Engineer: The target is a bacterial DUF3224 domain-containing protein.

Target sequence: MTRHAPAFGLAIALAILTGCSASQHAMKGSAEPMTTAATHHAEGPFDVNITPTADEGTPGRMMLDKTYHGDMTGEATGQMLTAMTDVRGSAGYVAIERFEGTLHGKRGAFSLQHNGVMTRGEPSLTVTVVPDSATDELAGLRGMMAIDIREGGAHFYTLDYWFEAPPAQ

Starting minibinder sequence: MKKVVTVKFGNNTVTFDASKLNARIVREAFLASGVTDVKVEKIEEDKYRITLEFRGKEYTHEPKEEEA

Modelled complex:
Amino acid sequence: MTRHAPAFGLAIALAILTGCSASQHAMKGSAEPMTTAATHHAEGPFDVNITPTADEGTPGRMMLDKTYHGDMTGEATGQMLTAMTDVRGSAGYVAIERFEGTLHGKRGAFSLQHNGVMTRGEPSLTVTVVPDSATDELAGLRGMMAIDIREGGAHFYTLDYWFEAPPAQ
Amino acid sequence: MKKVVTVKFGNNTVTFDASKLNARIVREAFLASGVTDVKVEKIEEDKYRITLEFRGKEYTHEPKEEEA
Repeated sequence: MTRHAPAFGLAIALAILTGCSASQHAMKGSAEPMTTAATHHAEGPFDVNITPTADEGTPGRMMLDKTYHGDMTGEATGQMLTAMTDVRGSAGYVAIERFEGTLHGKRGAFSLQHNGVMTRGEPSLTVTVVPDSATDELAGLRGMMAIDIREGGAHFYTLDYWFEAPPAQ
Repeated sequence: MKKVVTVKFGNNTVTFDASKLNARIVREAFLASGVTDVKVEKIEEDKYRITLEFRGKEYTHEPKEEEA
């Protein structure tokens, strides 16, 4: 029974309990007072490569290279800054990555911002589309991503997204 | 001589230059990928043994014999 504190970020990133009944908000938008705009749902697996730098001290700095498959298809590059602690299960990270490819067949690029905290084994992670970072057919993209580690160790993302009109000229 | 090591576990990969890093930085990269149980041992110059557990499965990396 060697149950160690769950890994932050990867094992439980999906514990974003969007309130459980978030299905009313995520994709199954029934006529809810808070959501009048269509929300789309994308999902798929992804691969990630992490390359640490030789820099000593805090924050740690890692290069990220990802390949997205499925409803998002393309590649992303980014960087992560980390703060590790001497307390098991307590750490933090931030990251920015930029995706280029297609989302449900629409071509473009956009940026994602990560904010992850683990507090003595309790994770909290948000991943948000940076507003107005999207290009081409994805212009106006907004959304939130969640990460799930599924059977067999596969990493899956879900992106709940919508489009907003660009600012007036 | 550059000694690139690549370790895969699930859909994660950690890649590092064994000739330029130390065990602490290498361990931190695995922790950043979400692994909580990892052991990083330097066996010889530029050679590392890495043992980790991810999603209930154990992974071990042994250094390869290398041709000069």

Analyst: All structures and outcomes here come from computation, with none measured by experiment.

Engineer: The first round changes binder Ala29 to Leu, in the helix. What happens?

Analyst: It is predicted to be very harmful. Ala29 rests against target Pro52 and Met62, whereas the leucine variant has no reliable docked arrangement. There is probably room for a methyl group here, but not for a larger branched chain.

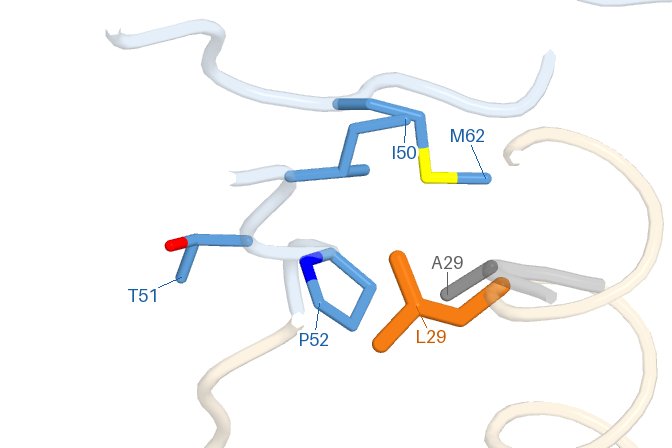
Ala29 to Leu, overlaid on the earlier pose near target Pro52 and Met62, with the old side chain gray, the new one orange and target residues blue. In every panel, a dashed line is a polar contact in that particular model; the text counts only contacts that most of the models share.

Engineer: What about Arg55 to Met, in a binder loop?

Analyst: Predicted binding is greatly reduced. Arg55 lies against target Ile149 and hydrogen-bonds to its backbone. Methionine's side chain cannot donate that bond, which may contribute, but the complex becomes too uncertain to show a cause.

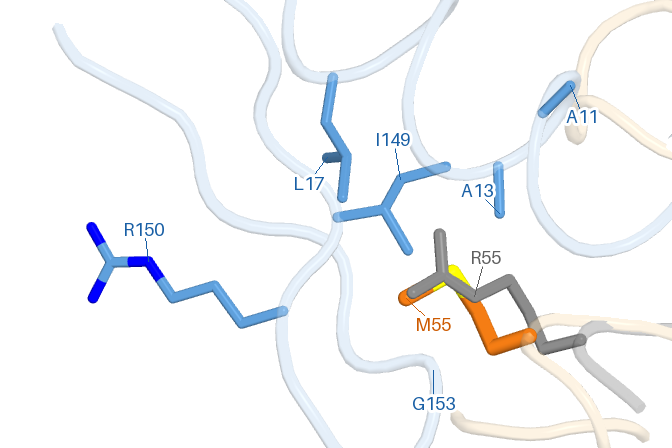
Arg55 to Met, near target Ile149 and Arg150.

Engineer: And Arg55 to Glu, with Thr36 to Ser in the binder's third strand?

Analyst: The pair is predicted to be neutral, so the starting design stays. Glu55 loses the hydrogen bond but touches target Ile149 and Gly153, while position 36 has no lasting contact either way. That bond therefore looks dispensable here, and the loop may simply suit a charged residue better than methionine.

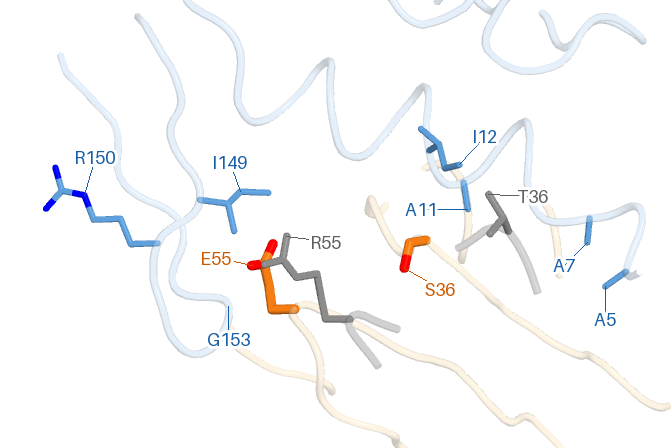
Arg55 to Glu and Thr36 to Ser, with target Ile149 and Gly153.

Engineer: How does Ile25 to Lys fare, in the binder's helix?

Analyst: Predicted binding is essentially unchanged, and the substitution is not kept. Isoleucine sits against target Pro52 and Ala54, while lysine only grazes target Thr53, Ala54 and Asp55. Binder Arg24 also loses its salt bridge to target Glu56, so these contacts seem to contribute little.

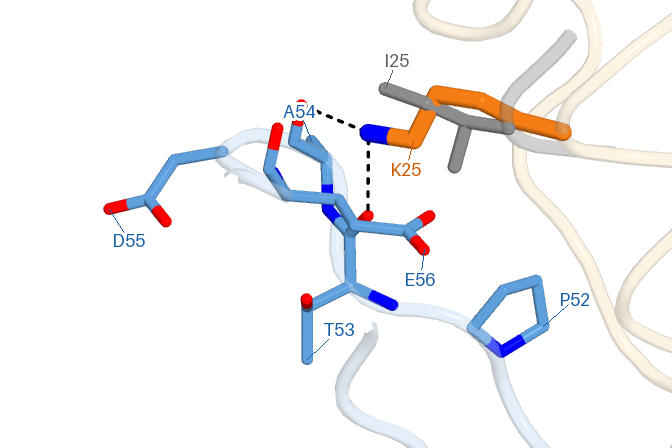
Ile25 to Lys, beside target Pro52 through Glu56.

Engineer: Suppose the binder's loops take Asn11 to Thr and Lys20 to Met.

Analyst: That design is predicted to bind worse. Asn11 hydrogen-bonds with target Phe46, Asp47 and Val48; in a shifted pose, threonine bonds to target His155 instead. Met20 meets target Pro52, Thr53 and Ala54, where lysine hardly reaches Ala54. The lost polar network may outweigh the added packing, though neither substitution is isolated.

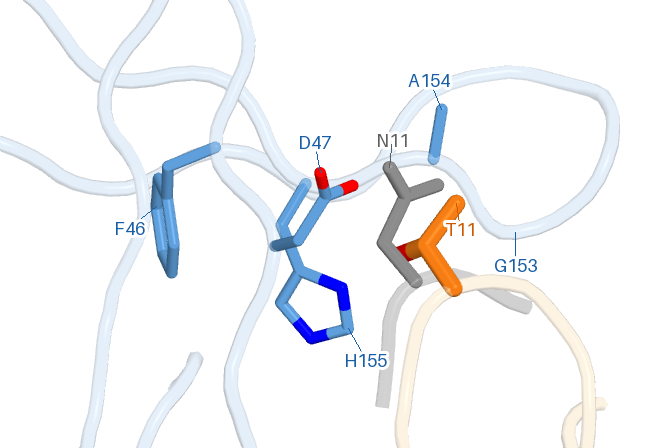
Asn11 to Thr, with target Phe46, Asp47 and His155.

Engineer: What does Asn12 to Asp do, in the binder's second strand?

Analyst: It is predicted to be strongly deleterious. Asn12 hydrogen-bonds to target His155, and with aspartate the binder cannot be placed reliably. The two side chains have similar shapes, which points to the new charge or the lost amide donor.

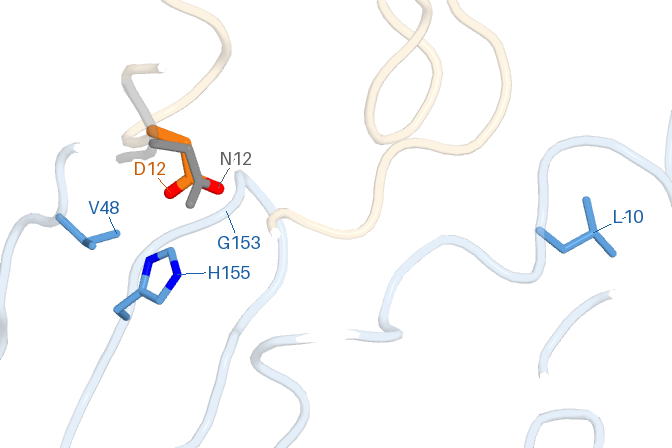
Asn12 to Asp, near target Val48 and His155.

Engineer: How about Arg24 to Met together with Ala29 to Leu, both in the binder's helix?

Analyst: Predicted binding is sharply reduced. The original residues supply a salt bridge to target Glu56 and packing against target Pro52 and Met62; the variant gives no dependable complex. Leu29 does comparable damage alone, so the effect of Met24 is unknown.

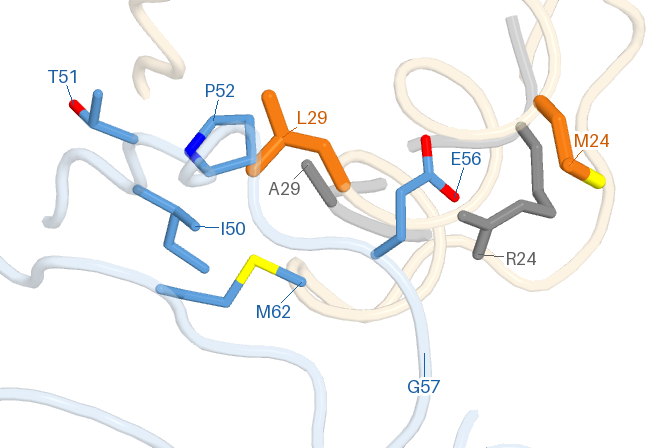
Arg24 to Met and Ala29 to Leu, overlaid on the earlier pose near target Pro52, Glu56 and Met62.

Engineer: What comes of Thr15 to Ile, in the binder's second strand?

Analyst: It is predicted to be helpful, giving the best design so far. The backbone hydrogen bond to target Ile50 remains, while the side chain trades a hydrogen bond to target Asn49 for packing against it. Isoleucine keeps the beta branching that suits a strand, and its extra nonpolar surface may explain the gain.

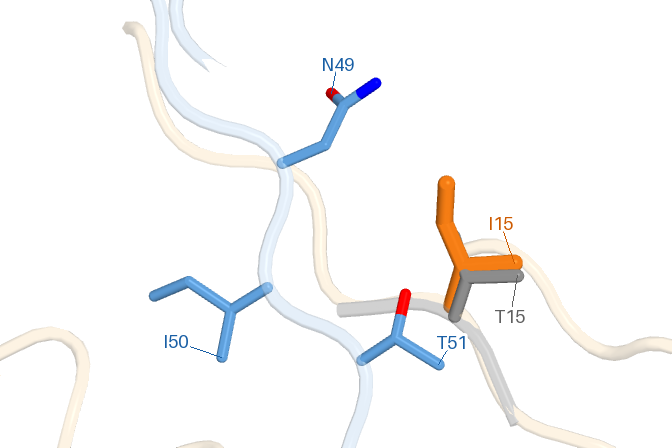
Thr15 to Ile, beside target Asn49, Ile50 and Thr51.

Engineer: With Ile15 carried forward, what about Thr13 to Tyr on the same strand?

Analyst: The variant is predicted to bind far worse. Thr13 pairs its backbone with target Val48 and Ile50 and leans on target Asn49. With tyrosine, no clear binding mode emerges. A bulky, rigid ring may disturb the strand pairing.

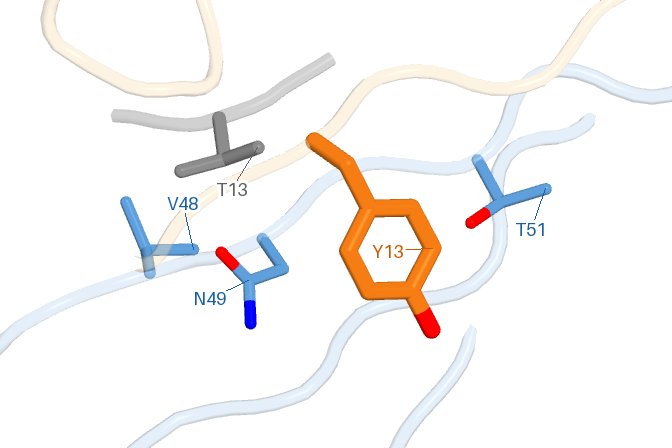
Thr13 to Tyr, with target Val48, Asn49 and Thr51.

Engineer: And Thr13 to Tyr combined with Leu21 to Val, in a binder loop?

Analyst: This too is predicted to be very harmful. Leu21 normally touches target Pro52 and Ala54, but the variant's placement is too doubtful to read new contacts. Tyr13 alone could account for the result, and valine does not rescue it.

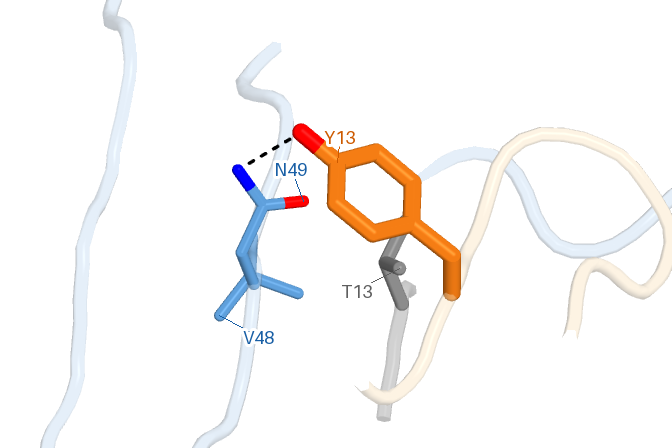
Thr13 to Tyr in the double variant, near target Val48 and Asn49.

Engineer: What happens with Leu31 to Met, in the binder's helix?

Analyst: Predicted binding is greatly reduced. In the best design so far, Leu31 contacts only target Gly9, and the methionine variant has no trustworthy pose. That contact does not explain so large an effect.

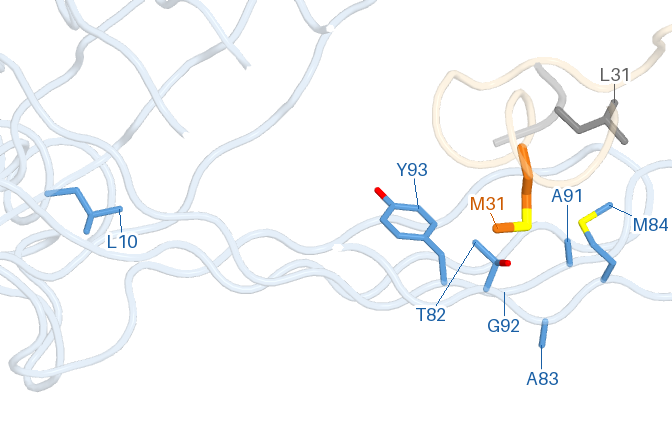
Leu31 to Met, with target Met84, Ala91 and Tyr93.

Engineer: How do Asn22 to Gln and Arg55 to Glu fare, in the binder's loops?

Analyst: Together they are predicted to be highly deleterious. Asn22 only brushes target Asp55, while binder Arg55 engages target Ile149, Gly152 and Gly153. The variant does not dock convincingly. Glu55 is tolerated alongside Ser36 in the starting design, so the cause could be Gln22, the combination or the Ile15 background.

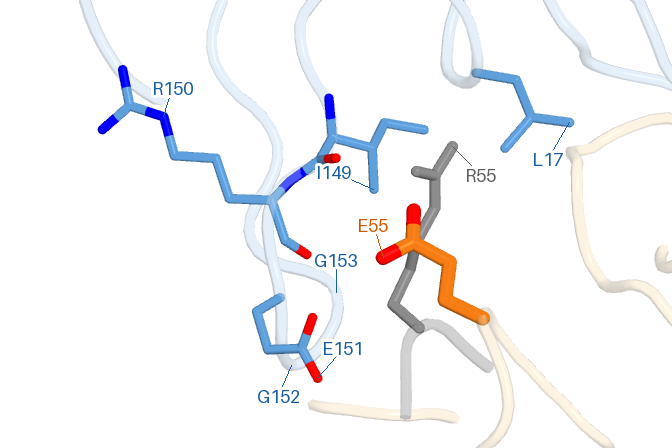
Arg55 to Glu, overlaid on the earlier pose near target Ile149 through Gly153.

Engineer: What about Ala32 to Gly, in the binder's helix?

Analyst: Predicted binding is greatly improved, and this becomes the best design so far. Alanine rests on target Met62, whereas glycine lightly touches target Tyr93 and Ile149 as the binder shifts. Binder Phe9 now reaches target Gly152 and Gly153, and binder Asn12 meets target Ile50, although some packing against target Asn49 and Pro52 is lost. Removing the methyl group probably allows a better overall fit.

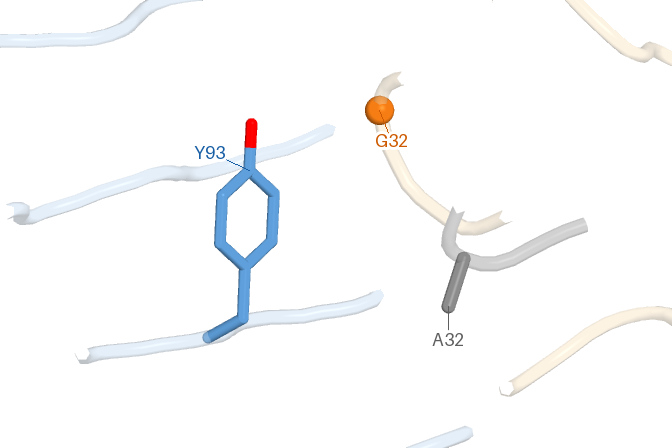
Ala32 to Gly near target Tyr93, with the old binder overlaid on the new pose.

Engineer: Building on Gly32, what does Gly34 to Asn do in the following loop?

Analyst: It is predicted to be harmless, but is not carried forward. Asparagine reaches target Pro123, where glycine has no stable contact. Binder Ser33 gains a hydrogen bond to target His155, while binder Asn11 loses packing against target Phe46 and Ala154. The changes may cancel out.

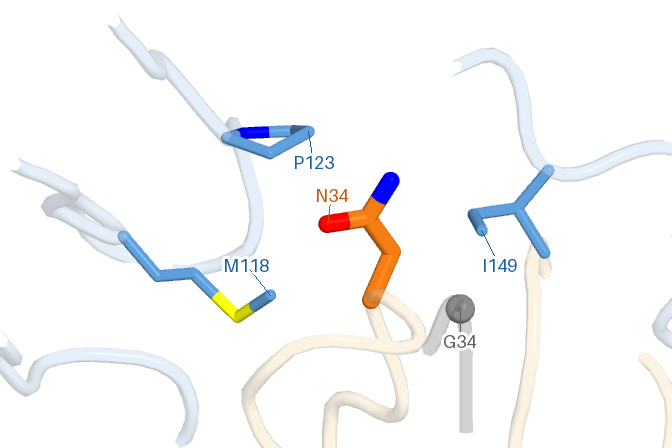
Gly34 to Asn, with target Met118, Pro123 and Ile149.

Engineer: And Phe9 to Tyr in the binder's first strand, with Ile25 to Val in its helix?

Analyst: The pair is predicted to be harmful. Both keep their target partners, Gly152 and Gly153 for position 9 and Pro52 for position 25. Elsewhere, contacts are both gained and lost, including some of binder Asn11's packing. They do not single out the added hydroxyl or the shorter chain.

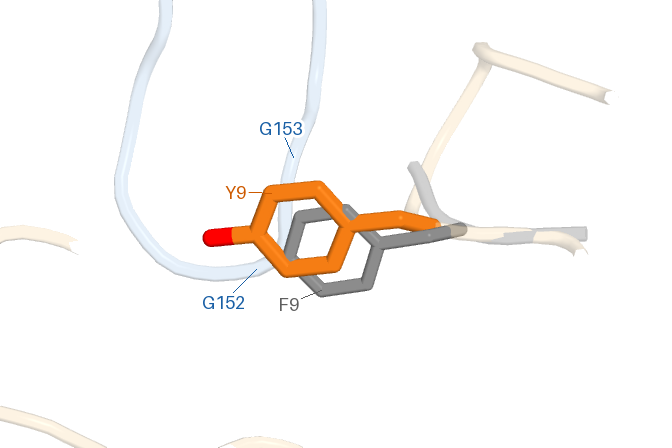
Phe9 to Tyr, against target Gly152 and Gly153.

Engineer: What follows from Arg27 to Phe, in the binder's helix?

Analyst: The design is predicted to bind worse. Phenylalanine removes a positive charge near target Arg88 and settles against target Met84, both seemingly favorable. However, binder Asn11 loses its hydrogen bond to target Asp47, and binder Phe54 leaves target Gly152 and Gly153. Those losses may outweigh the local gain.

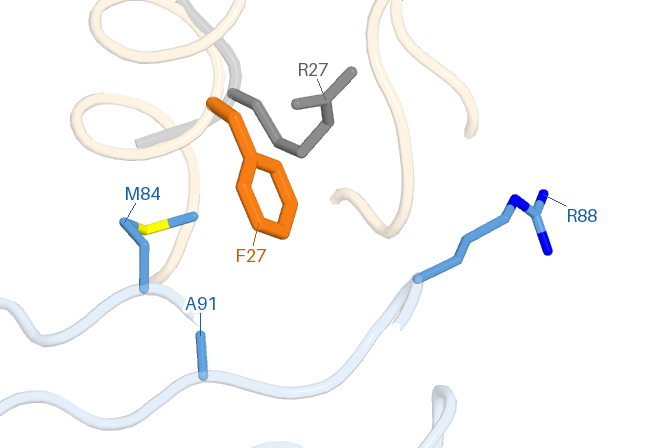
Arg27 to Phe, near target Met84 and Arg88.

Engineer: How about its neighbor, Glu28 to Phe?

Analyst: That is predicted to be strongly deleterious. Glutamate lies against target Met62, Thr82 and Met84 and hydrogen-bonds to Thr82. The ring reaches target Pro52, Gly60 and Arg61 but gives up that bond and the Met84 contact. Binder Asn11 again loses its bond to target Asp47. Broader packing apparently cannot replace these polar interactions.

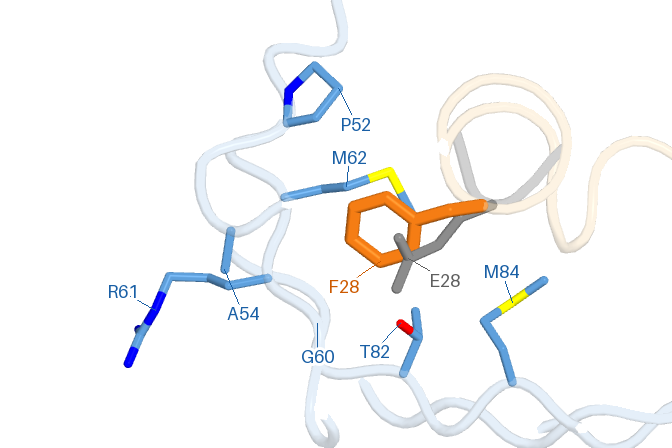
Glu28 to Phe, among target Pro52, Met62, Thr82 and Met84.

Engineer: What about Asn12 to Ala and His61 to Phe, in the binder's second and fifth strands?

Analyst: This round is predicted to be beneficial, and both substitutions join the best design so far. Asn12 sits against target Ile50, while alanine only skims target Val48, Ile50 and His155. Position 61 has no persistent target contact before or after. Binder Arg27 and Ser33 gain hydrogen bonds to target Thr85 and His155, respectively, though binder Ile15 loses its backbone bond to target Ile50. The benefit may be indirect, and neither substitution can take sole credit.

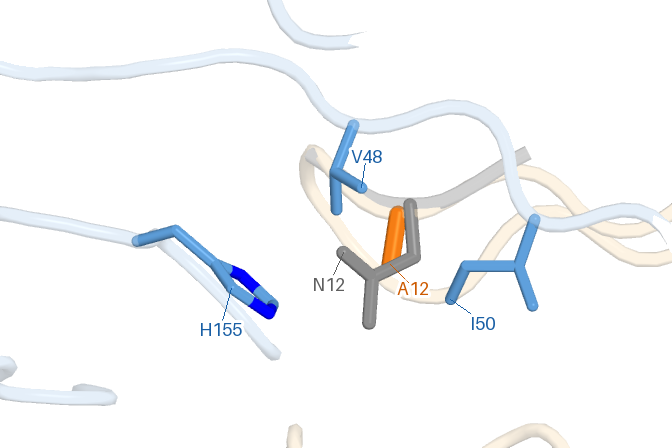
Asn12 to Ala, with target Val48, Ile50 and His155.

Engineer: From there, what do Thr13 to Lys and Glu53 to Lys do, in the binder's second and fourth strands?

Analyst: Predicted binding is about unchanged, and neither is kept. Lys13 preserves the backbone bonds to target Val48 and Ile50, perhaps because its flexible chain fits where tyrosine's ring does not. Lys53 gives up the salt bridge to target Arg88, with no evident net cost for the pair.

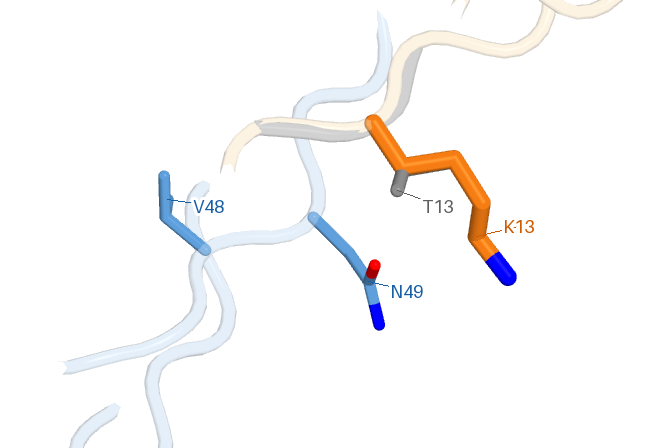
Thr13 to Lys, beside target Val48 and Asn49.

Engineer: Which design is best overall?

Analyst: The one carrying Asn12 to Ala, Thr15 to Ile, Ala32 to Gly and His61 to Phe. It is predicted to bind far better than the start, with a confidently modelled interface.

Final sequence: MKKVVTVKFGNATVIFDASKLNARIVREAFLGSGVTDVKVEKIEEDKYRITLEFRGKEYTFEPKEEEA

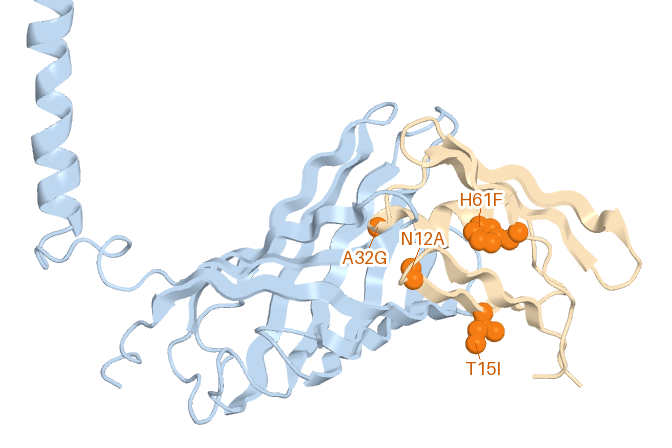
The final complex, with the target pale blue, the binder pale orange and side chains that differ from the start as orange spheres.

Engineer: What does this target want from a binder?

Analyst: The predictions favor backbone pairing with target Val48 and Ile50, supplied by binder positions 11 and 13. Asparagine suits position 11, where it also hydrogen-bonds to target Asp47. Along that strand, position 12 accepts small, uncharged alanine, position 13 takes threonine or lysine, and position 15 prefers isoleucine to threonine.

In the binder's helix, they favor small residues at 29 and 32, Glu28 bonding to target Thr82 amid Met62 and Met84, and Leu31 against target Ala91 and Tyr93. Binder Phe9, Phe54 and Arg55 cover the target stretch from Ile149 to Gly153 with aromatic packing and a hydrogen bond to its backbone.

The predictions argue against aspartate at binder position 12, tyrosine at 13, phenylalanine at 27 or 28, leucine at 29, and methionine at 31 or 55. They generally favor a close fit that preserves the main hydrogen bonds over added hydrophobic bulk.